Designing an antibody Fv against a J domain-containing protein

The target was a eukaryotic J domain-containing protein.

Target sequence: MLRVALLAALAGRSSGDYYSDMGLRRDASASAIKSAYREAAKRDHPDKNPGDPDAAERFRRVARAYETLGDAEKRRLYDVYGE

Starting Fv, with its heavy (H:) and light (L:) chains each numbered sequentially: VH: QVQLPESGPRLVKPSETLSLTCSVSGESDPNDIQIDTWIRQHPGKGLEWIGNIYRSGRTKYSPSLKTRLTISIDTSKNQFYLRLNSATAADTAVYYCARITAKYDKEKGGIVVDSVWGQGTTVTVSS VL: DIVMTQSPLSLPVTPGEPASISCRSSQSLVNIKGDTLLDWYLQKPGQSPQLLIYLASGRASGVPDRFSGSGSGTYFTLKISRVEAEDVGVYYCMQIRQVPWTFGQGTKVEIK

Predicted structure:
């Protein structure tokens, strides 16, 4: 239920962004961003879910978002020019 | 690093699909924000934004064109595409593609933005 | 939609003199972080548009320092400190604050 609803919301958005990929609001704190990444890793990391393509896809999307939002300079750039 | 010309048919019949390809030369920095955009200019008129596609494949479309519009990207070919279905005479225009890049410059302590534009291609929709 | 209104629409200039173009938006272009999401473009005769000014005041690469942008909120100005013959063309302001991105009507700058 929640998993399907989350995937549908992310997949169905015409203007989805990195915050929604991490399940966060745009005003999230840096610590909240780090926590969201850690929680996704606990749940979906390939090391903990070998051979699970759904988990791999979910984590890849969060990891990609964190690559930007977890860096203050890249985050500022994204907040101005991001999707 | 010069953007290649937009390519596609220059004459389109009404109700057919207008299809254009923008080829970008040069390497892109995956750390930069990349916004690939389509803009058109009707005869004797100003500029009209059509839509954007981002490196992620996410799109933003002009609401007036959204129901007929598809923008897509092939990052391996460094190309992005415009499809506008059900063309009418109102779609006659010069079509421009552009790549807008934004990065943070640590020495300046701020955002730096540049763009590279295609030369434009005239598309005529006529019987 | 955010409406962008430029003034003047036609600007005859004499080389060596200053020029000024204004742009007004129907809504504030300032985001929550304080950035002003307004760009200026120049379309020289027979050419594609080129970015001059981003975020109200930043100069794009290769743009001479005689071009400067200012303003915040709903009123914006592009200034050319000393006009050169190569500066002729149509100048557009554009907002990127919200979809759809919208342009002003253009200001045609020409030598009088």
């Amino acid at each position: 239920m929640l998993r399907v609803a989350l995937l549908a919301a992310l997949a169905g958005r015409s203007s989805g962004d990195y915050y929604s990929d991490m399940g966060l609001r745009r005003d999230a704190s840096a610590s909240a961003i780090k926590s969201a990444y850690r929680e996704a890793a606990k749940r979906d990391h390939p090391d903990k879910n070998p051979g699970d393509p759904d988990a791999a896809e979910r984590f890849r999307r969060v990891a990609r978002a964190y690559e930007t939002l977890g860096d203050a300079e890249k985050r500022r750039l994204y907040d101005v020019y991001g999707e | 690093q010069v953007q290649l010309p937009e390519s596609g048919p220059r004459l389109v019949k009404p109700s057919e699909t207008l299809s254009l390809t923008c080829s970008v030369s040069g390497e892109s920095d995956p750390n930069d924000i990349q916004i690939d955009t389509w803009i058109r200019q009707h005869p004797g008129k100003g500029l009209e934004w059509i839509g954007n596609i981002y490196r992620s494949g996410r799109t933003k479309y002009s609401p007036s064109l959204k129901t007929r519009l598809t923008i897509s990207i092939d990052t391996s070919k460094n190309q992005f595409y415009l499809r506008l279905n059900s063309a009418t005479a109102a779609d006659t225009a010069v079509y421009y593609c552009a790549r807008i890049t934004a990065k943070y410059d640590k020495e300046k302590g701020g955002i730096v933005v540049d763009s590279v534009w295609g030369q434009g291609t005239t598309v005529t929709v006529s019987s | 939609d955010i409406v962008m209104t430029q003034s003047p629409l036609s600007l005859p200039v004499t080389p060596g003199e200053p020029a000024s173009i204004s742009c007004r938006s129907s809504q504030s272009l300032v985001n929550i972080k304080g950035d002003t999401l307004l760009d200026w473009y120049l379309q020289k005769p027979g050419q594609s548009p080129q970015l001059l000014i981003y975020l109200a005041s930043g100069r794009a690469s290769g743009v001479p320092d005689r071009f400067s942008g200012s303003g915040s909120g709903t009123y914006f100005t592009l200034k050319i400190s000393r006009v050169e013959a190569e500066d002729v063309g149509v100048y557009y302001c554009m907002q990127i604050r919200q979809v759809p991105w919208t342009f002003g009507q253009g200001t045609k700058v020409e030598i009088k």

All structures and shifts in binding described here were computed predictions, and none was checked by experiment.

The first round combined H:Y54H, H:G110L and L:D35Y, and the result was a predicted loss. In the starting design, H:Y54 lay against target E83, H:G110 grazed target R76, and L:D35 formed a salt bridge with R76 while touching V80. The variant could not be placed reliably, so its contacts were unknown. Removing the charge opposite R76 was one plausible cost, but the three changes could not be separated, and all were dropped.

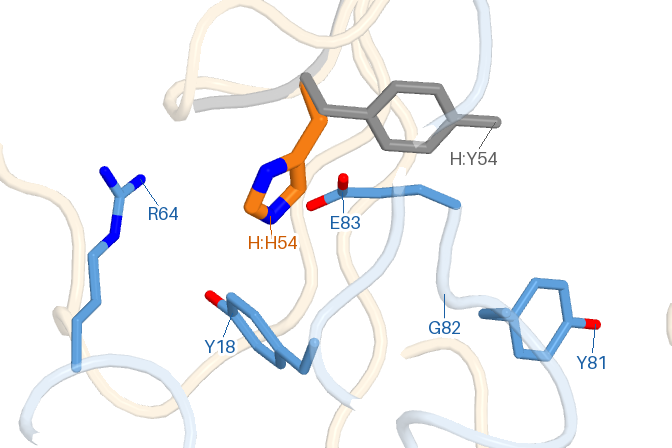
H:Y54H overlaid on the earlier pose, with the old side chain gray, the new one orange, and target residues including Y81, G82 and E83 blue. These views use one predicted model apiece and draw its polar contacts as dashes; the text goes by what most predictions agree on, which may be fewer bonds.

Round two tried H:G110Q in CDR-H3, which was predicted to be neutral. Glycine had only brushed target R76, and the longer, polar glutamine found no lasting partner. Elsewhere, L:I32 came to rest against target D27, while L:K33 lost its salt bridge to target D79. The starting design remained the best so far.

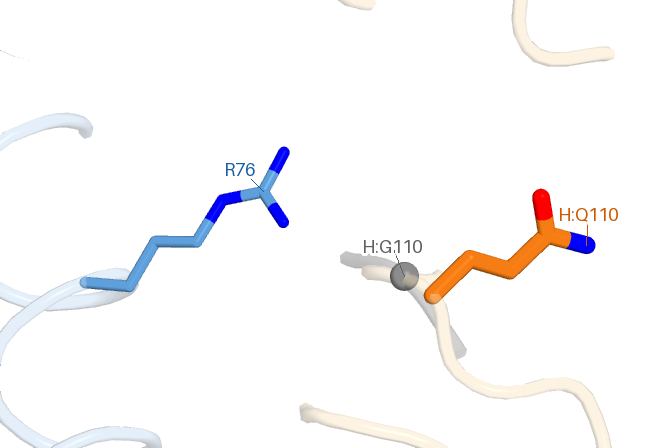
H:G110Q beside target R76.

In round three, L:L55W in CDR-L2 brought a predicted gain. Leucine had touched target V80 and Y81. Tryptophan kept both contacts, reached L77 and hydrogen-bonded to Y81, while H:Y54 gained a hydrogen bond to the Y81 backbone. An indole offers a broad nonpolar face together with an NH donor, which probably suited this helical patch of aliphatic side chains and tyrosine. The change was carried forward.

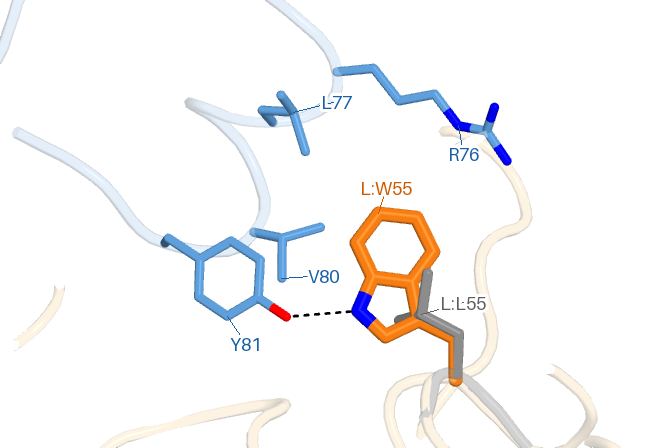
L:L55W with target R76, L77, V80 and Y81, the old binder superimposed on the new pose.

H:K103R, the CDR-H3 change of round four, was predicted to be tolerated, without benefit. Lysine and arginine each made only glancing contact with target L77. The swap preserved the positive charge and gave the guanidinium group no evident new partner, so little seemed to be at stake. Lysine stayed.

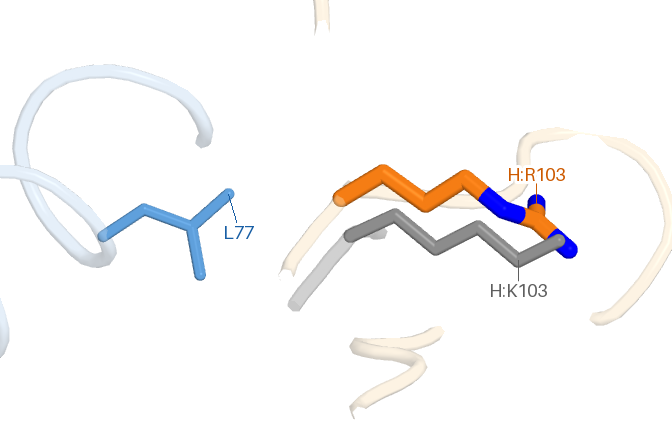
H:K103R near target L77.

Round five introduced H:D32H in CDR-H1 and made no appreciable difference in silico. Neither aspartate nor histidine held a consistent contact with the target, which probably explained why the negative charge was dispensable. The change was not kept.

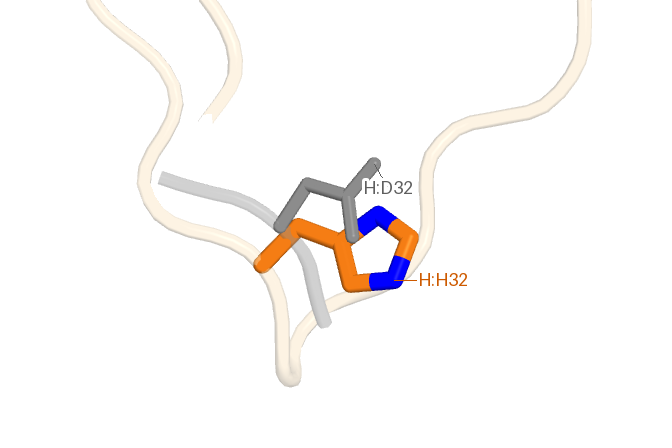
H:D32H, with no target residue near enough to be drawn.

Round six brought together H:I33E, L:I32H and L:W55D, a set predicted to be severely damaging. Beforehand, H:I33 had rested on target L77 and Y81, L:I32 on target D27, and L:W55 had covered L77, V80 and Y81. No trustworthy pose emerged for the variant. Two of the changes put carboxylates where hydrophobic side chains had met the same patch, and burying an unpaired charge is costly. That was a likely explanation, although no single change could be blamed. The set was discarded.

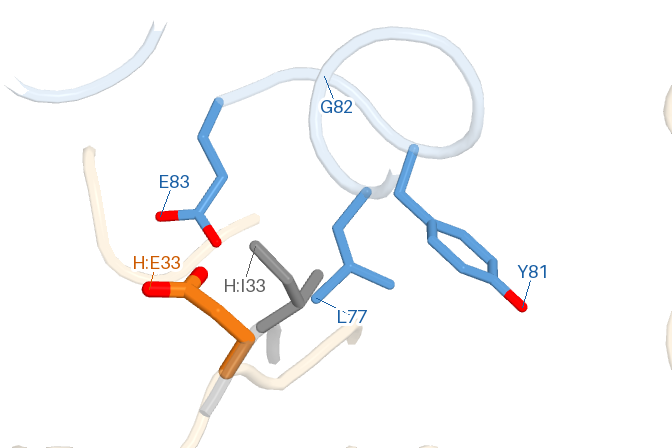
H:I33E overlaid on the earlier pose, with target L77, Y81, G82 and E83.

With L:I96Y in CDR-L3, the variant of round seven underperformed the best design so far in silico. Both isoleucine and tyrosine packed against target Y81, so the contacts did not account for the loss. A larger, rigid ring with a polar tip may have fitted the space less comfortably. Isoleucine was retained.

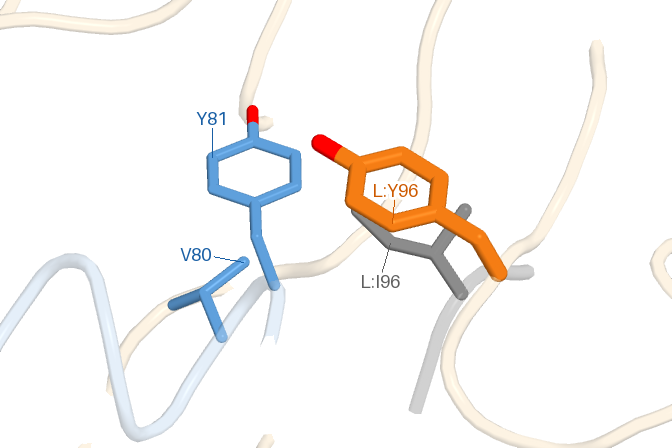
L:I96Y next to target V80 and Y81.

Round eight reversed a charge in CDR-L1 with L:K33D, and this was predicted to be beneficial. In the best design so far, the lysine sat close to target R75, another positive charge. Aspartate removed that pairing and lay against target D79, although this brought two negative charges together. Relief of repulsion near R75 may have outweighed the new penalty, but the contacts alone did not settle the matter. L:D33 joined L:W55 in the design.

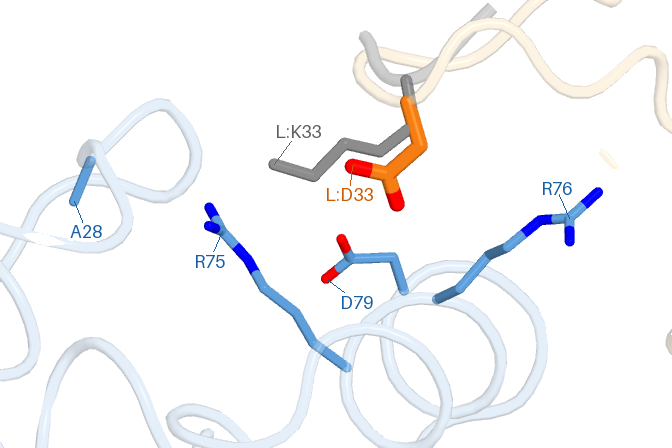
L:K33D among target A28, R75, R76 and D79.

In round nine, H:R58H in CDR-H2 gave neither a predicted gain nor a loss. Arginine had touched target G16 and hydrogen-bonded to its backbone, whereas the shorter histidine made no stable contact. The bond therefore seemed to be worth little, as is common when water can substitute for a partner. Arginine was left in place.

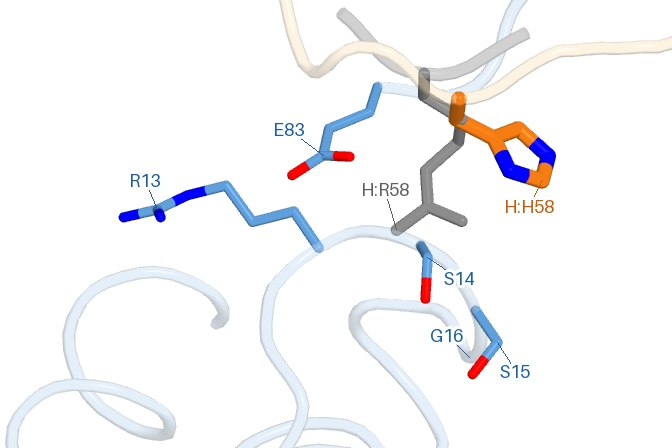
H:R58H with target R13, S14, S15, G16 and E83.

Round ten made the CDR-H3 change H:T101S, which was predicted to be neutral. Neither residue engaged the target steadily. Around them, H:V113 gained contact with target Y81, H:Y54 lost its hydrogen bond to the Y81 backbone, and L:D35 lost its packing against target R76. These rearrangements had no evident net effect, and the variant was set aside.

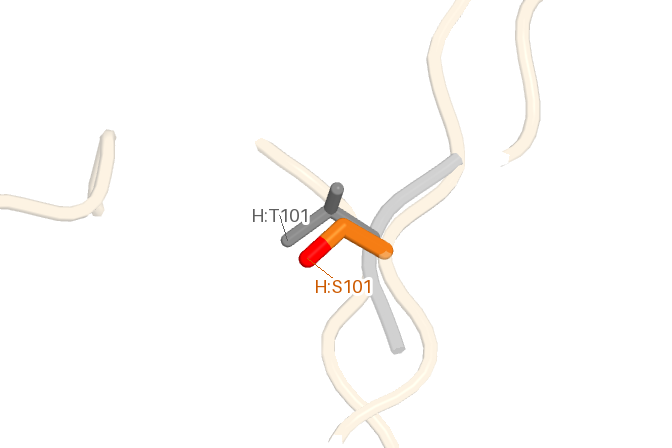
H:T101S, with no target residue within drawing range.

Round eleven combined H:I33R, H:T101S and H:Y104L, and the variant outperformed the best design so far in silico. H:I33 had touched target L77 and Y81. Arginine kept L77, reached E83 and hydrogen-bonded to T68, as befits a long aliphatic stem with a polar end. H:Y104 had met only target E73, while leucine lay along E73, K74 and L77. In CDR-H2, H:R55 and H:S56 settled against target E83, and H:Y54 exchanged its backbone hydrogen bond for packing with Y81. Meanwhile, L:D33 lost its packing with target D79, and L:W55 with L77.

Because H:T101S alone had been neutral, the predicted gain probably came from one or both of the other changes, though their shares were unknown. All three were carried forward.

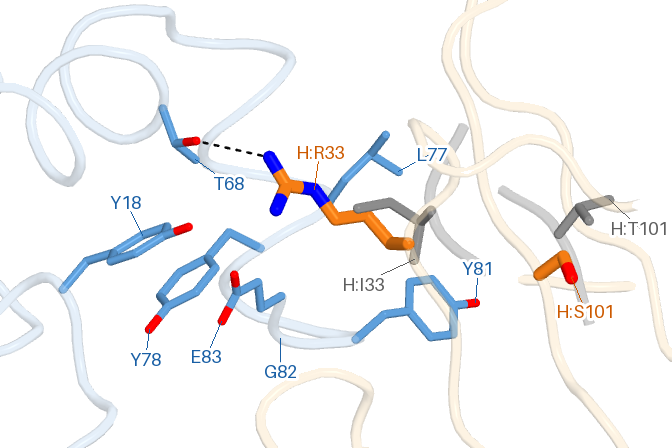
H:I33R and H:T101S, with target residues including T68, L77, Y81 and E83.

The reversion L:W55L in round twelve was predicted to be deleterious. Tryptophan had by then been covering target R76, V80 and Y81 and hydrogen-bonding to Y81, whereas leucine scarcely reached V80 and Y81. H:R55 also lost target E83, and new contacts from H:R33 to target Y81 and from L:D33 to target D79 did not appear to compensate. The preference for tryptophan thus held in two different backgrounds, and it stayed.

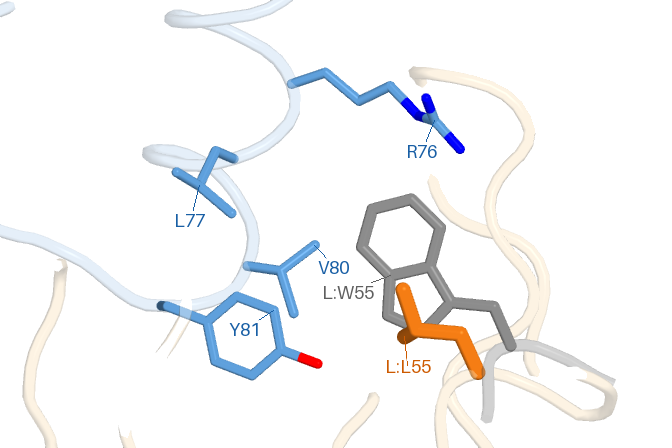
L:W55L facing target R76, L77, V80 and Y81.

Round thirteen tested H:Y54Q, H:A102T and H:I111T, and the outcome was a large predicted loss. At H:54, tyrosine's packing against target Y81 gave way to glutamine's hydrogen bonds with the backbone of Y81 and E83, plus contact with E83. Threonine at H:102 added target L77 to alanine's contact with Y81, while threonine at H:111 kept L77 but gave up R76. H:R33 lost its hold on target T68, L77 and E83, although the light chain picked up some packing.

All three changes put polar groups against the L77 and Y81 patch, and the new hydrogen bonds may not have repaid the cost of stripping water from them or of displacing H:R33. Their individual effects were unresolved, and none was kept.

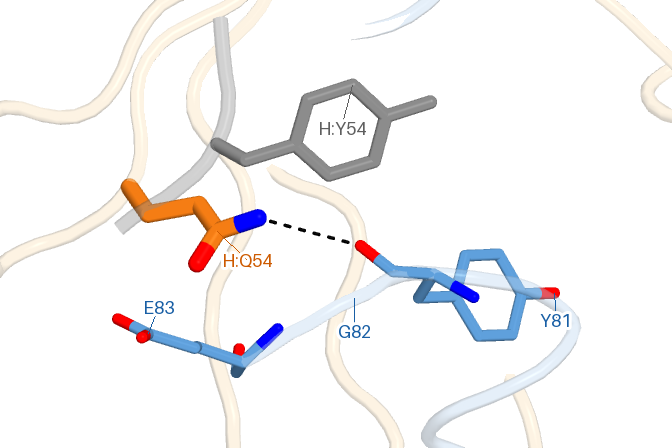
H:Y54Q alongside target Y81, G82 and E83.

In round fourteen, L:I96L was predicted to be tolerated, with no advantage. Leucine preserved isoleucine's contact with target Y81 and also touched V80. Taken with the tyrosine of round seven, this suggested that the site preferred a medium aliphatic side chain and cared little about its branching. The design kept isoleucine.

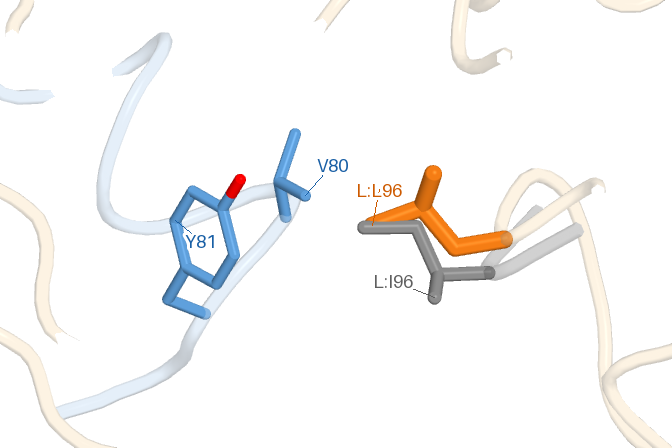
L:I96L with target V80 and Y81.

Round fifteen combined H:R33I, H:A102L and H:L104Y, which together were predicted to be strongly deleterious. H:R33 had reached target T68, L77 and E83, H:A102 had sat against Y81, and H:L104 had lain along E73, K74 and L77. The variant had no dependable pose from which to read new contacts. However, its two reversions left it differing from the variant of round ten only by H:A102L, and that variant had formed a defined interface. Leucine at H:102 was therefore implicated, perhaps because it crowded target Y81, while the reversions probably also gave back the predicted gain of round eleven. The changes were dropped.

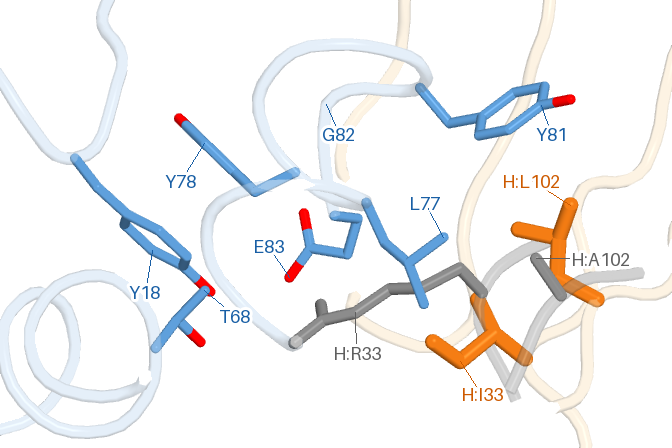
H:R33I and H:A102L, with target residues including T68, L77, Y78, Y81 and E83.

The best design overall came from round eleven and carried H:I33R, H:T101S, H:Y104L, L:K33D and L:L55W. It far outperformed the starting design in silico, and its interface was modelled with moderate confidence.

Final sequences: VH: QVQLPESGPRLVKPSETLSLTCSVSGESDPNDRQIDTWIRQHPGKGLEWIGNIYRSGRTKYSPSLKTRLTISIDTSKNQFYLRLNSATAADTAVYYCARISAKLDKEKGGIVVDSVWGQGTTVTVSS VL: DIVMTQSPLSLPVTPGEPASISCRSSQSLVNIDGDTLLDWYLQKPGQSPQLLIYWASGRASGVPDRFSGSGSGTYFTLKISRVEAEDVGVYYCMQIRQVPWTFGQGTKVEIK

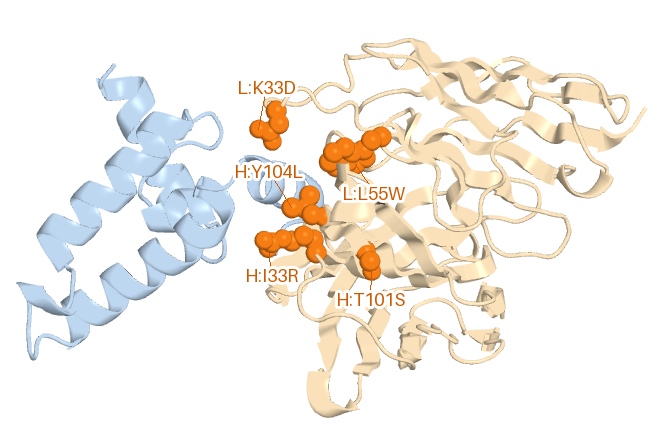
The whole final complex, with the target pale blue, the binder pale orange, and side chains that differ from the start shown as orange spheres.

Overall, the predictions favored a binder that enclosed target Y81 and its helical neighbors L77 and V80 in largely nonpolar side chains. H:I35, H:Y54, H:I100, H:A102, H:V113, L:W55 and L:I96 surrounded Y81, and H:I111 lay against R76 and L77. The best-supported preference was tryptophan at L:55, with further evidence for a small residue at H:102 and a medium aliphatic one at L:96. Around this core, the predictions favored aspartate over lysine at L:33 and, as a pair, arginine at H:33 reaching target T68 with leucine at H:104 along the helix. L:D35 supplied a salt bridge to target R76, though it was never tested alone.

The changes tried singly at H:32, H:58, H:101, H:103 and H:110 offered no predicted benefit. The predictions argued against a bulky residue at H:102, tyrosine at L:96 and a return to leucine at L:55. On the evidence of combined changes, they also argued against replacing the hydrophobic residues that covered target L77 and Y81 with acidic or small polar ones.